Interviewer: The target is a phage tail terminator family protein from Paenibacillus: MVVINDVKDSVVSTIATTFPTIEVYDERMEQGFNEPCFFVLMFPVAHTKQRDRRYIRSHSFDIHYFNNDNYTACHDMAEQLYSLMDLITMDGKLIRGEAMTHEIVDGVLHFNVRYDFHVLRERAPGDKMQNLYQEGRLK

The starting binder is this nanobody, with both chains numbered sequentially: QVQLQESGGGLVQPGGSLRLSCAASGSISRFDGMGWYRQPPGKQREWVATITNNGFINYADSVKGRFAISRDNAKNTVYLQMNDLKPEDTAVYYCNARRRSRSSWGQGTQVTVSS

Computed backbone of the complex, before any changes:
Amino acid sequence: MVVINDVKDSVVSTIATTFPTIEVYDERMEQGFNEPCFFVLMFPVAHTKQRDRRYIRSHSFDIHYFNNDNYTACHDMAEQLYSLMDLITMDGKLIRGEAMTHEIVDGVLHFNVRYDFHVLRERAPGDKMQNLYQEGRLK
Amino acid sequence: QVQLQESGGGLVQPGGSLRLSCAASGSISRFDGMGWYRQPPGKQREWVATITNNGFINYADSVKGRFAISRDNAKNTVYLQMNDLKPEDTAVYYCNARRRSRSSWGQGTQVTVSS
Repeated sequence: MVVINDVKDSVVSTIATTFPTIEVYDERMEQGFNEPCFFVLMFPVAHTKQRDRRYIRSHSFDIHYFNNDNYTACHDMAEQLYSLMDLITMDGKLIRGEAMTHEIVDGVLHFNVRYDFHVLRERAPGDKMQNLYQEGRLK
Repeated sequence: QVQLQESGGGLVQPGGSLRLSCAASGSISRFDGMGWYRQPPGKQREWVATITNNGFINYADSVKGRFAISRDNAKNTVYLQMNDLKPEDTAVYYCNARRRSRSSWGQGTQVTVSS
């Protein structure tokens, strides 16, 4: 079973493995940091019901890249991230990035990517009889 | 606790070539990536090249165009082809495998470029 932190750890590990000379931080670094660097921010996980017992769990990330307000470096990094984050490894398996976009704001690259997982939920006790219970009670 | 063993180092003249190998004791497909680092005499260890599990490749500027990293998952081996070697490439070369926050390191193989 894939847990939320496994996806985040895989995103961080992919970036750190690919760019070993660039520090990767989470949001808790409030004191001076050396540039260039990455900050990997995760949005709240979304859990969207498809049909029957199938769900999609969506894990969205905002990857910040700081390089001394260097717009050329940010554009170059965005192109690398589009290629890199398209397909990453989680525990030996490949997962595909979706909805990739970027924006450069005040010399900082913001790169967005989402990783979705299809989840098949086991049939809950009484699922095949649930609508009979409630609807049959003269609602 | 995968073990990594480098081989293929040696003495070579400037302009020559060497091919380093890194054999892993287990499946390399479970790592997020593998790579090569080097420690020149009297200096800190520095990154040389990375290949990710999905095949993304990145090089340090100092070796770009001269070195080529590759891997063979069936043999659990990563290679570094080093061409047009220069005296400044003289170092102990280390294999590295990374999974999340953990790294495994080999013992190193000496490469000496001298005329």

Designer: Every structure and outcome here is computed, with no experimental confirmation.

Interviewer: Up, down or flat: how do the binder mutations p.Phe31Tyr and p.Gly33Asn affect binding?

Designer: Far down, with no reliable pose predicted. In CDR1, Phe31 only grazes target Thr89, and Gly33 target Thr17. Added bulk may not fit.

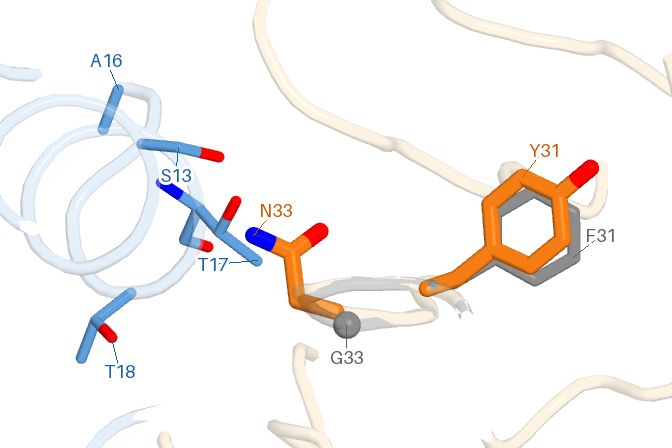
Mutations p.Phe31Tyr and p.Gly33Asn overlaid on the baseline pose near target Ser13 and Thr17, with old side chains gray, new ones orange and target residues blue. Here and below, any dashes link polar atoms that lie close in one sampled model; some don't hold up in repeat predictions, and the text doesn't count them.

Interviewer: With p.Gly33Leu alone, does the binder hold on differently?

Designer: Yes, it is predicted to lose hold badly, with no dependable pose. Glycine probably leaves room for target Thr17 that larger residues take away.

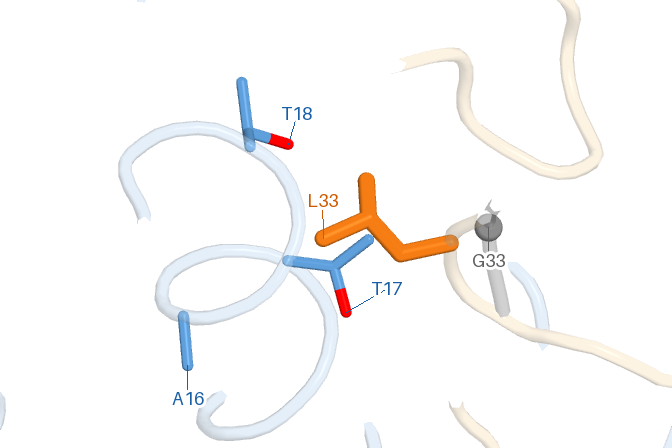
Mutation p.Gly33Leu overlaid on the baseline pose near target Ala16, Thr17 and Thr18.

Interviewer: Do p.Asn54Arg and p.Arg99Met leave affinity intact?

Designer: No, predicted affinity drops. In CDR2, position 54 trades a hydrogen bond to target Leu87's backbone for packing against Leu87 and Leu94. In CDR3, position 99 loses its salt bridge to target Asp91. Binder Thr50 also loses its bond to target Thr17.

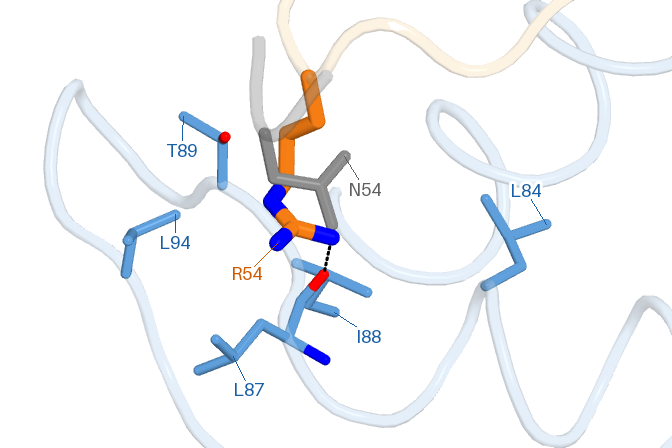
Mutation p.Asn54Arg with target Leu87 and Leu94.

Interviewer: Imagine the baseline with only p.Thr50Ala and p.Arg98Val. How does affinity compare?

Designer: Much lower, as modelled, and the pose is uncertain. Both original side chains rest against target Thr17, and binder Thr50 hydrogen-bonds to its backbone, which alanine's side chain cannot do.

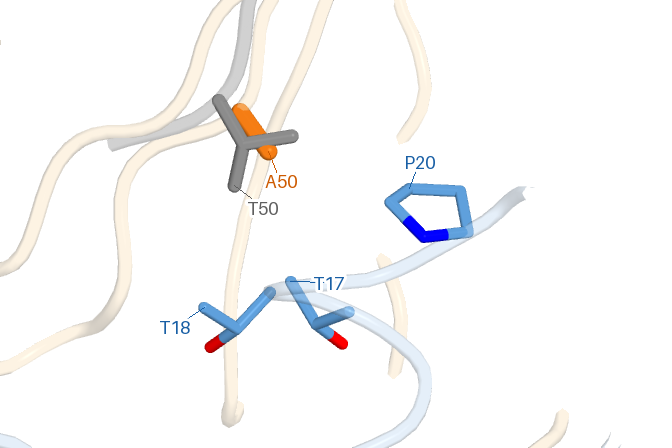
Mutation p.Thr50Ala with target Thr17, Thr18 and Pro20.

Interviewer: Up, down or flat for p.Ser29Thr with p.Arg100Leu?

Designer: Up in the prediction, making this the baseline. Binder position 29 still just brushes target Gly92. Leu100 gives up salt bridges to target Asp6, Asp9 and Asp91, but keeps the packing against Asp9 and its own backbone's bond to Ser13. Binder Asn54 gains packing against target Leu87. Perhaps those bridges add little because water competes for the charges.

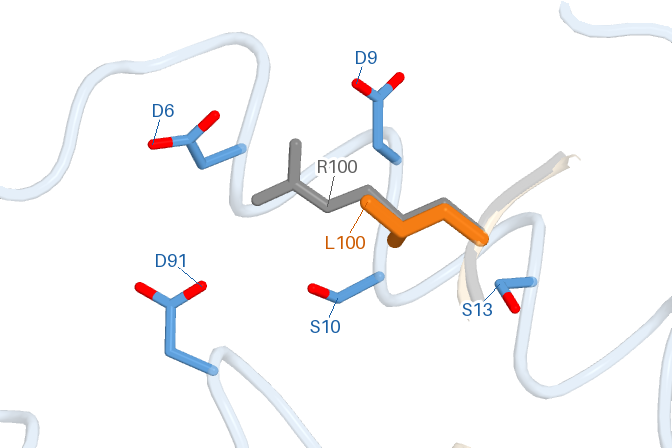
Mutation p.Arg100Leu with target Asp6, Asp9, Ser13 and Asp91.

Interviewer: Do p.Phe56Met and p.Arg99Gly change the hold?

Designer: Yes, the modelled hold weakens greatly, leaving no trustworthy pose. The pair removes the bridge to target Asp91 and a ring lying against target Thr18, Gln80, Ser83 and Leu84. Flexible methionine may cover that patch poorly.

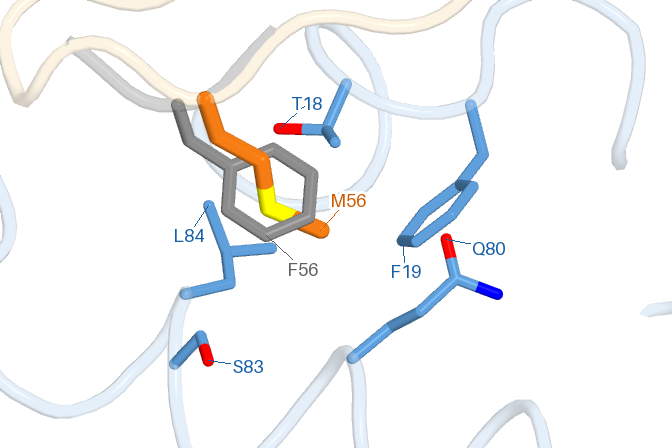
Mutation p.Phe56Met with target Thr18, Gln80, Ser83 and Leu84.

Interviewer: Is affinity intact after p.Phe56Ser and p.Arg98Tyr?

Designer: No, computed affinity falls steeply, with no clear pose. Serine is probably too small to replace the ring, though tyrosine could also disturb the contact with target Thr17.

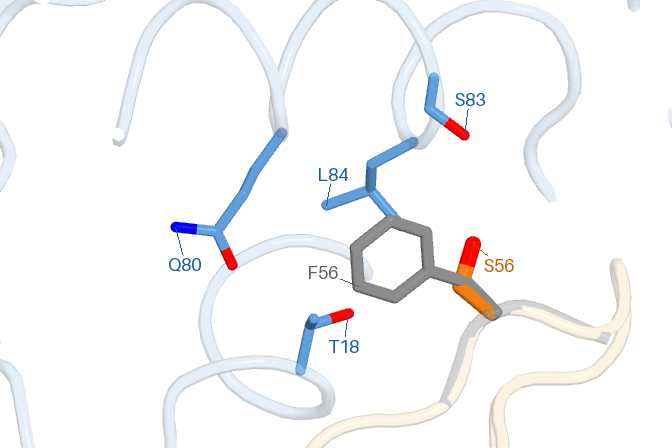
Mutation p.Phe56Ser overlaid on the baseline pose near target Thr18 and Leu84.

Interviewer: How would a version with p.Thr50Ser and p.Leu100His compare?

Designer: Far lower in expected affinity. Yet serine keeps the contacts with target Thr17, and histidine those with target Asp9 and Ser13. The contacts don't explain this round.

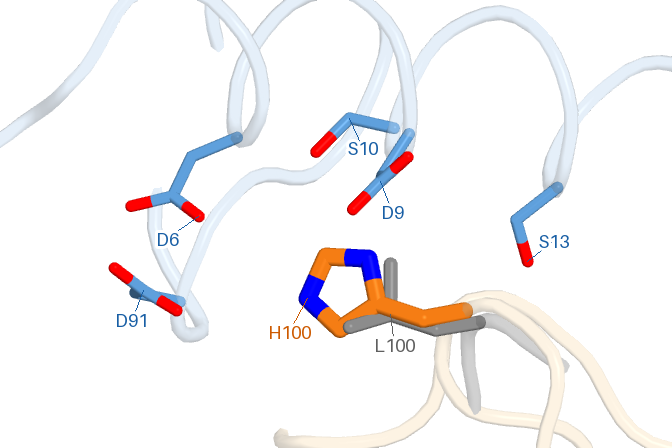
Mutation p.Leu100His with target Asp9 and Ser13.

Interviewer: Which way does binding go with p.Asp32Glu and p.Asn58Ile?

Designer: Sharply down, as predicted. Glutamate keeps the hydrogen bond to target Ser13 and adds packing. Isoleucine lies against target Thr18 and Phe19 but loses the bond to Thr18's backbone. That loss or the longer acid could be responsible.

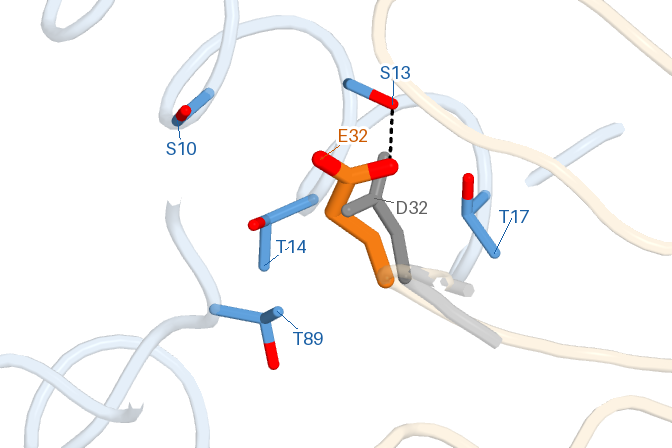
Mutation p.Asp32Glu with target Ser13 and Thr89.

Interviewer: If we swap in p.Phe31Leu, is the hold any different?

Designer: Yes, the predicted hold loosens. Either residue only skims target Thr89, and binder Arg30 gains contact with target Gly92, so the contacts offer no clear reason. The ring may help shape CDR1.

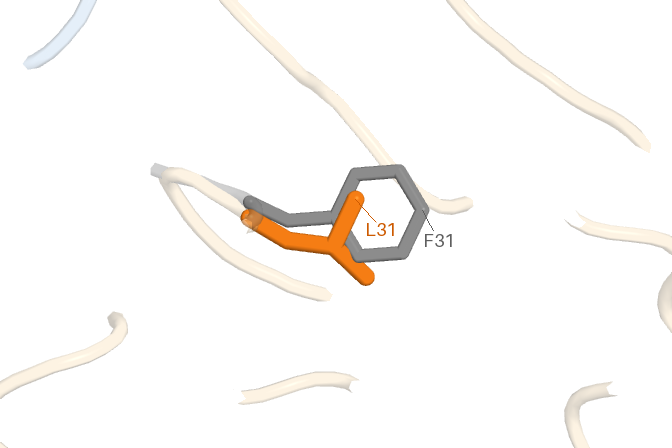
Mutation p.Phe31Leu, with no target residue close enough to draw.

Interviewer: Does p.Thr52His leave affinity unchanged?

Designer: No, computed affinity increases, and this becomes the baseline. In CDR2, threonine hardly reaches target Thr18 and Leu84. Histidine hydrogen-bonds to target Thr14 and packs against it and Ile88. Its polar ring seems to suit the space between the target's helix and strand.

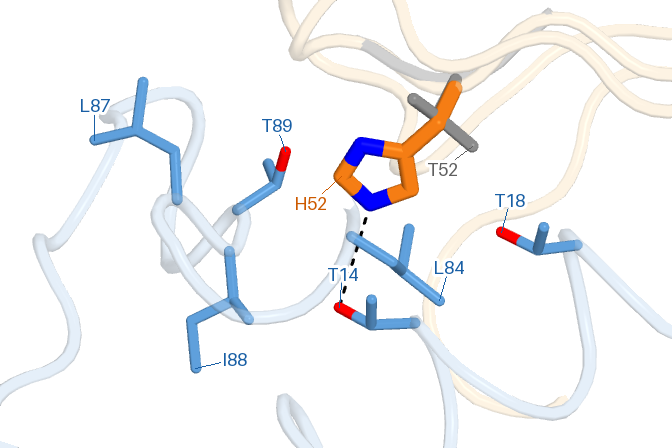
Mutation p.Thr52His with target Thr14 and Ile88.

Interviewer: Picture that baseline with p.His52Arg and p.Asn53Ser. How does it compare?

Designer: Much lower in modelled affinity, without a credible pose. Arginine may be too long for histidine's niche, while serine may not reproduce asparagine's contacts with target Thr89 and Leu94.

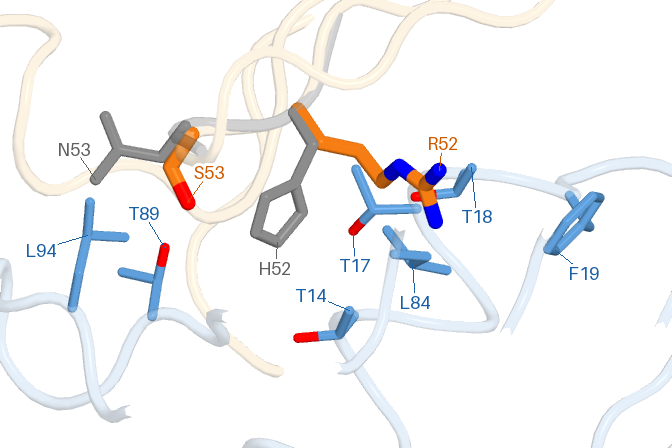
Mutations p.His52Arg and p.Asn53Ser overlaid on the baseline pose near target Thr14, Thr89 and Leu94.

Interviewer: Up, down or flat for p.Asn53Gly with p.Arg99Leu?

Designer: Up, by prediction, so both join the baseline. Glycine gives up the hydrogen bond to target Thr89, and leucine loses the bridge to target Asp91, finding no lasting contact. But binder Asp32 and His52 now both hydrogen-bond to Thr89. Glycine may let them settle closer, though neither mutation is tested alone.

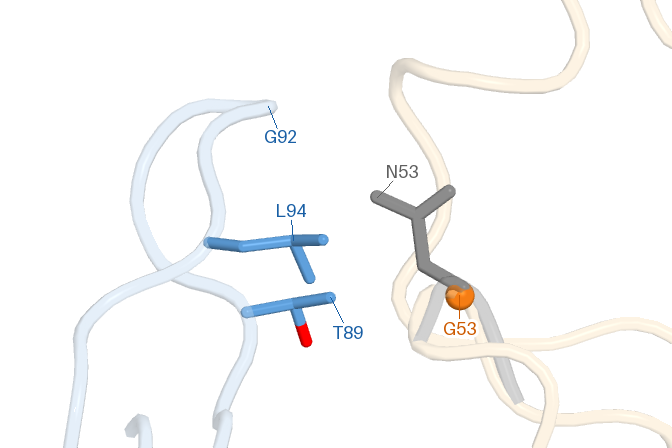
Mutation p.Asn53Gly with target Thr89, Gly92 and Leu94.

Interviewer: Does the binder hold differently with p.Asp32Lys and p.Leu100Phe?

Designer: Yes, it is expected to hold far less well, and its pose is unresolved. Lysine reverses the charge of the residue bonding to target Ser13 and Thr89, and phenylalanine adds bulk near target Asp9. Either could hurt.

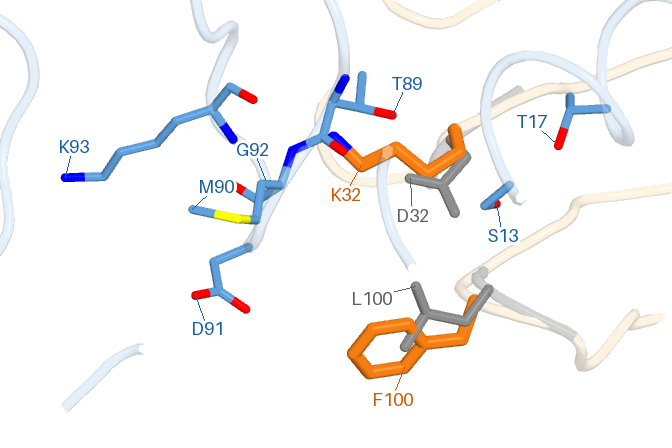
Mutations p.Asp32Lys and p.Leu100Phe overlaid on the baseline pose near target Ser13, Thr89 and Asp91.

Interviewer: Do p.Asn54Pro and p.Phe56Leu preserve affinity?

Designer: No, predicted affinity drops heavily. Proline packs against target Leu87, Ile88 and Leu94 but cannot donate asparagine's hydrogen bonds to the Leu84 and Leu87 backbone. Leucine reaches only target Ser83, and binder His52 loses target Thr14.

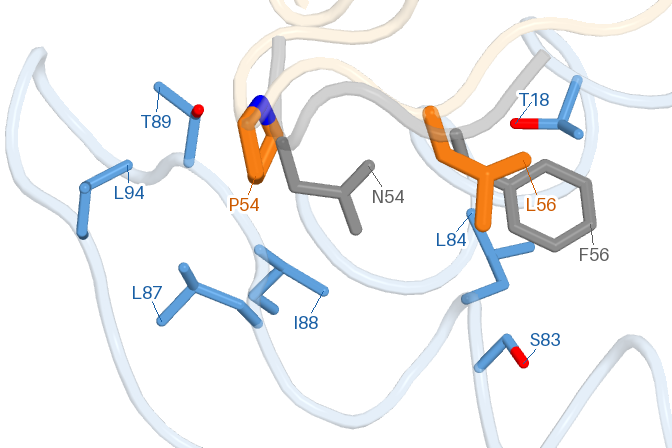
Mutations p.Asn54Pro and p.Phe56Leu with target Ser83, Leu84 and Leu87.

Interviewer: Suppose only p.Asn58Thr differs. How does affinity compare?

Designer: Roughly unchanged in the prediction, so the baseline stays. Threonine keeps the bond to target Thr18's backbone and packs against Thr18 and Phe19, perhaps offsetting the bond that binder Thr50 loses to target Thr17.

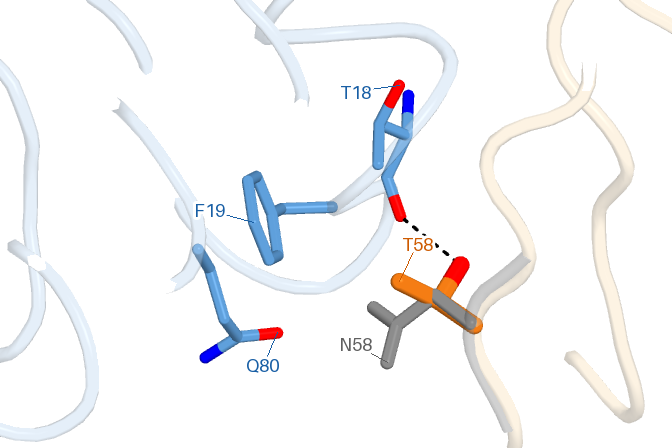
Mutation p.Asn58Thr with target Thr18 and Phe19.

Interviewer: Up, down or flat with p.Asp32Tyr and p.Leu100Ile?

Designer: Far down, as computed, with no convincing pose. Tyrosine may not fit between target Ser13 and Thr89, and isoleucine's branching may disturb its backbone bond to Ser13.

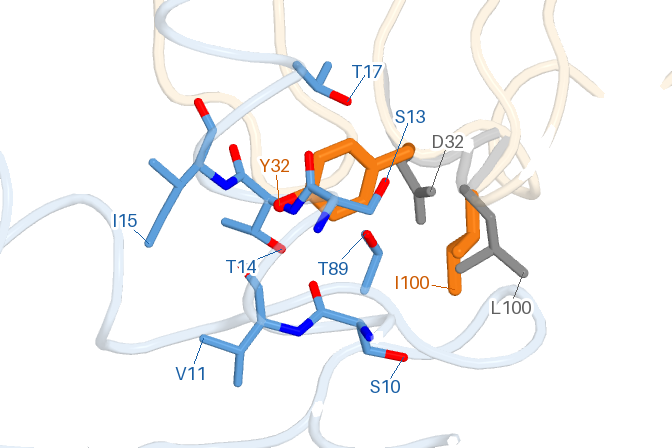
Mutations p.Asp32Tyr and p.Leu100Ile overlaid on the baseline pose near target Ser13 and Thr89.

Interviewer: Do p.Gly53Tyr and p.Phe56Tyr alter the hold?

Designer: Yes, the modelled hold is much weaker. Binder Tyr53 hydrogen-bonds to target Gly92's backbone, and Tyr56 to target Gln80. However, Tyr53 also lies against target Thr89, while binder Asp32 and His52 lose their bonds to it, which suggests crowding.

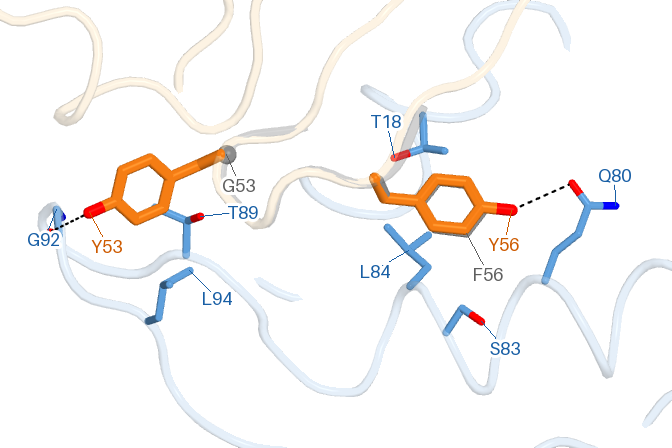
Mutations p.Gly53Tyr and p.Phe56Tyr with target Gln80, Thr89 and Gly92.

Interviewer: Which design comes out best?

Designer: The one carrying p.Ser29Thr, p.Thr52His, p.Asn53Gly, p.Arg99Leu and p.Arg100Leu, predicted to bind far better than the start: QVQLQESGGGLVQPGGSLRLSCAASGSITRFDGMGWYRQPPGKQREWVATIHGNGFINYADSVKGRFAISRDNAKNTVYLQMNDLKPEDTAVYYCNARLLSRSSWGQGTQVTVSS

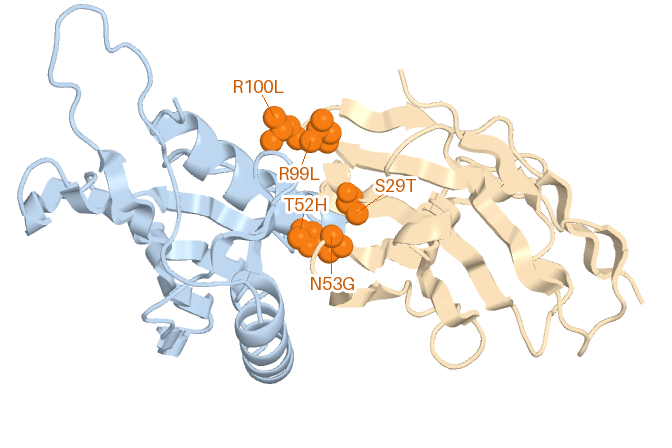
The final complex, with the target pale blue, the binder pale orange and side chains that differ from the start as orange spheres.

Interviewer: What does this target want from a binder?

Designer: The predictions favor compact hydrogen-bonding side chains. The clearest is binder His52, reaching target Thr14 and Thr89. Binder Asp32 links target Ser13 and Thr89, while binder Thr50, Asn54 and Asn58 bond to the target's backbone, with threonine tolerated at 58.

For packing, they favor binder Phe56 against target Thr18 and Leu84, Arg98 against target Thr17, and Leu100 against target Asp9. Framework Trp47 covers target Pro20 and Thr21 but is never varied. The salt bridges appear dispensable.

They argue against bulk at binder Gly33 and probably Gly53, removing the binder's Phe31 or Phe56 rings, and trading backbone hydrogen bonds for packing. Most of these preferences come from paired mutations, so they remain inferences.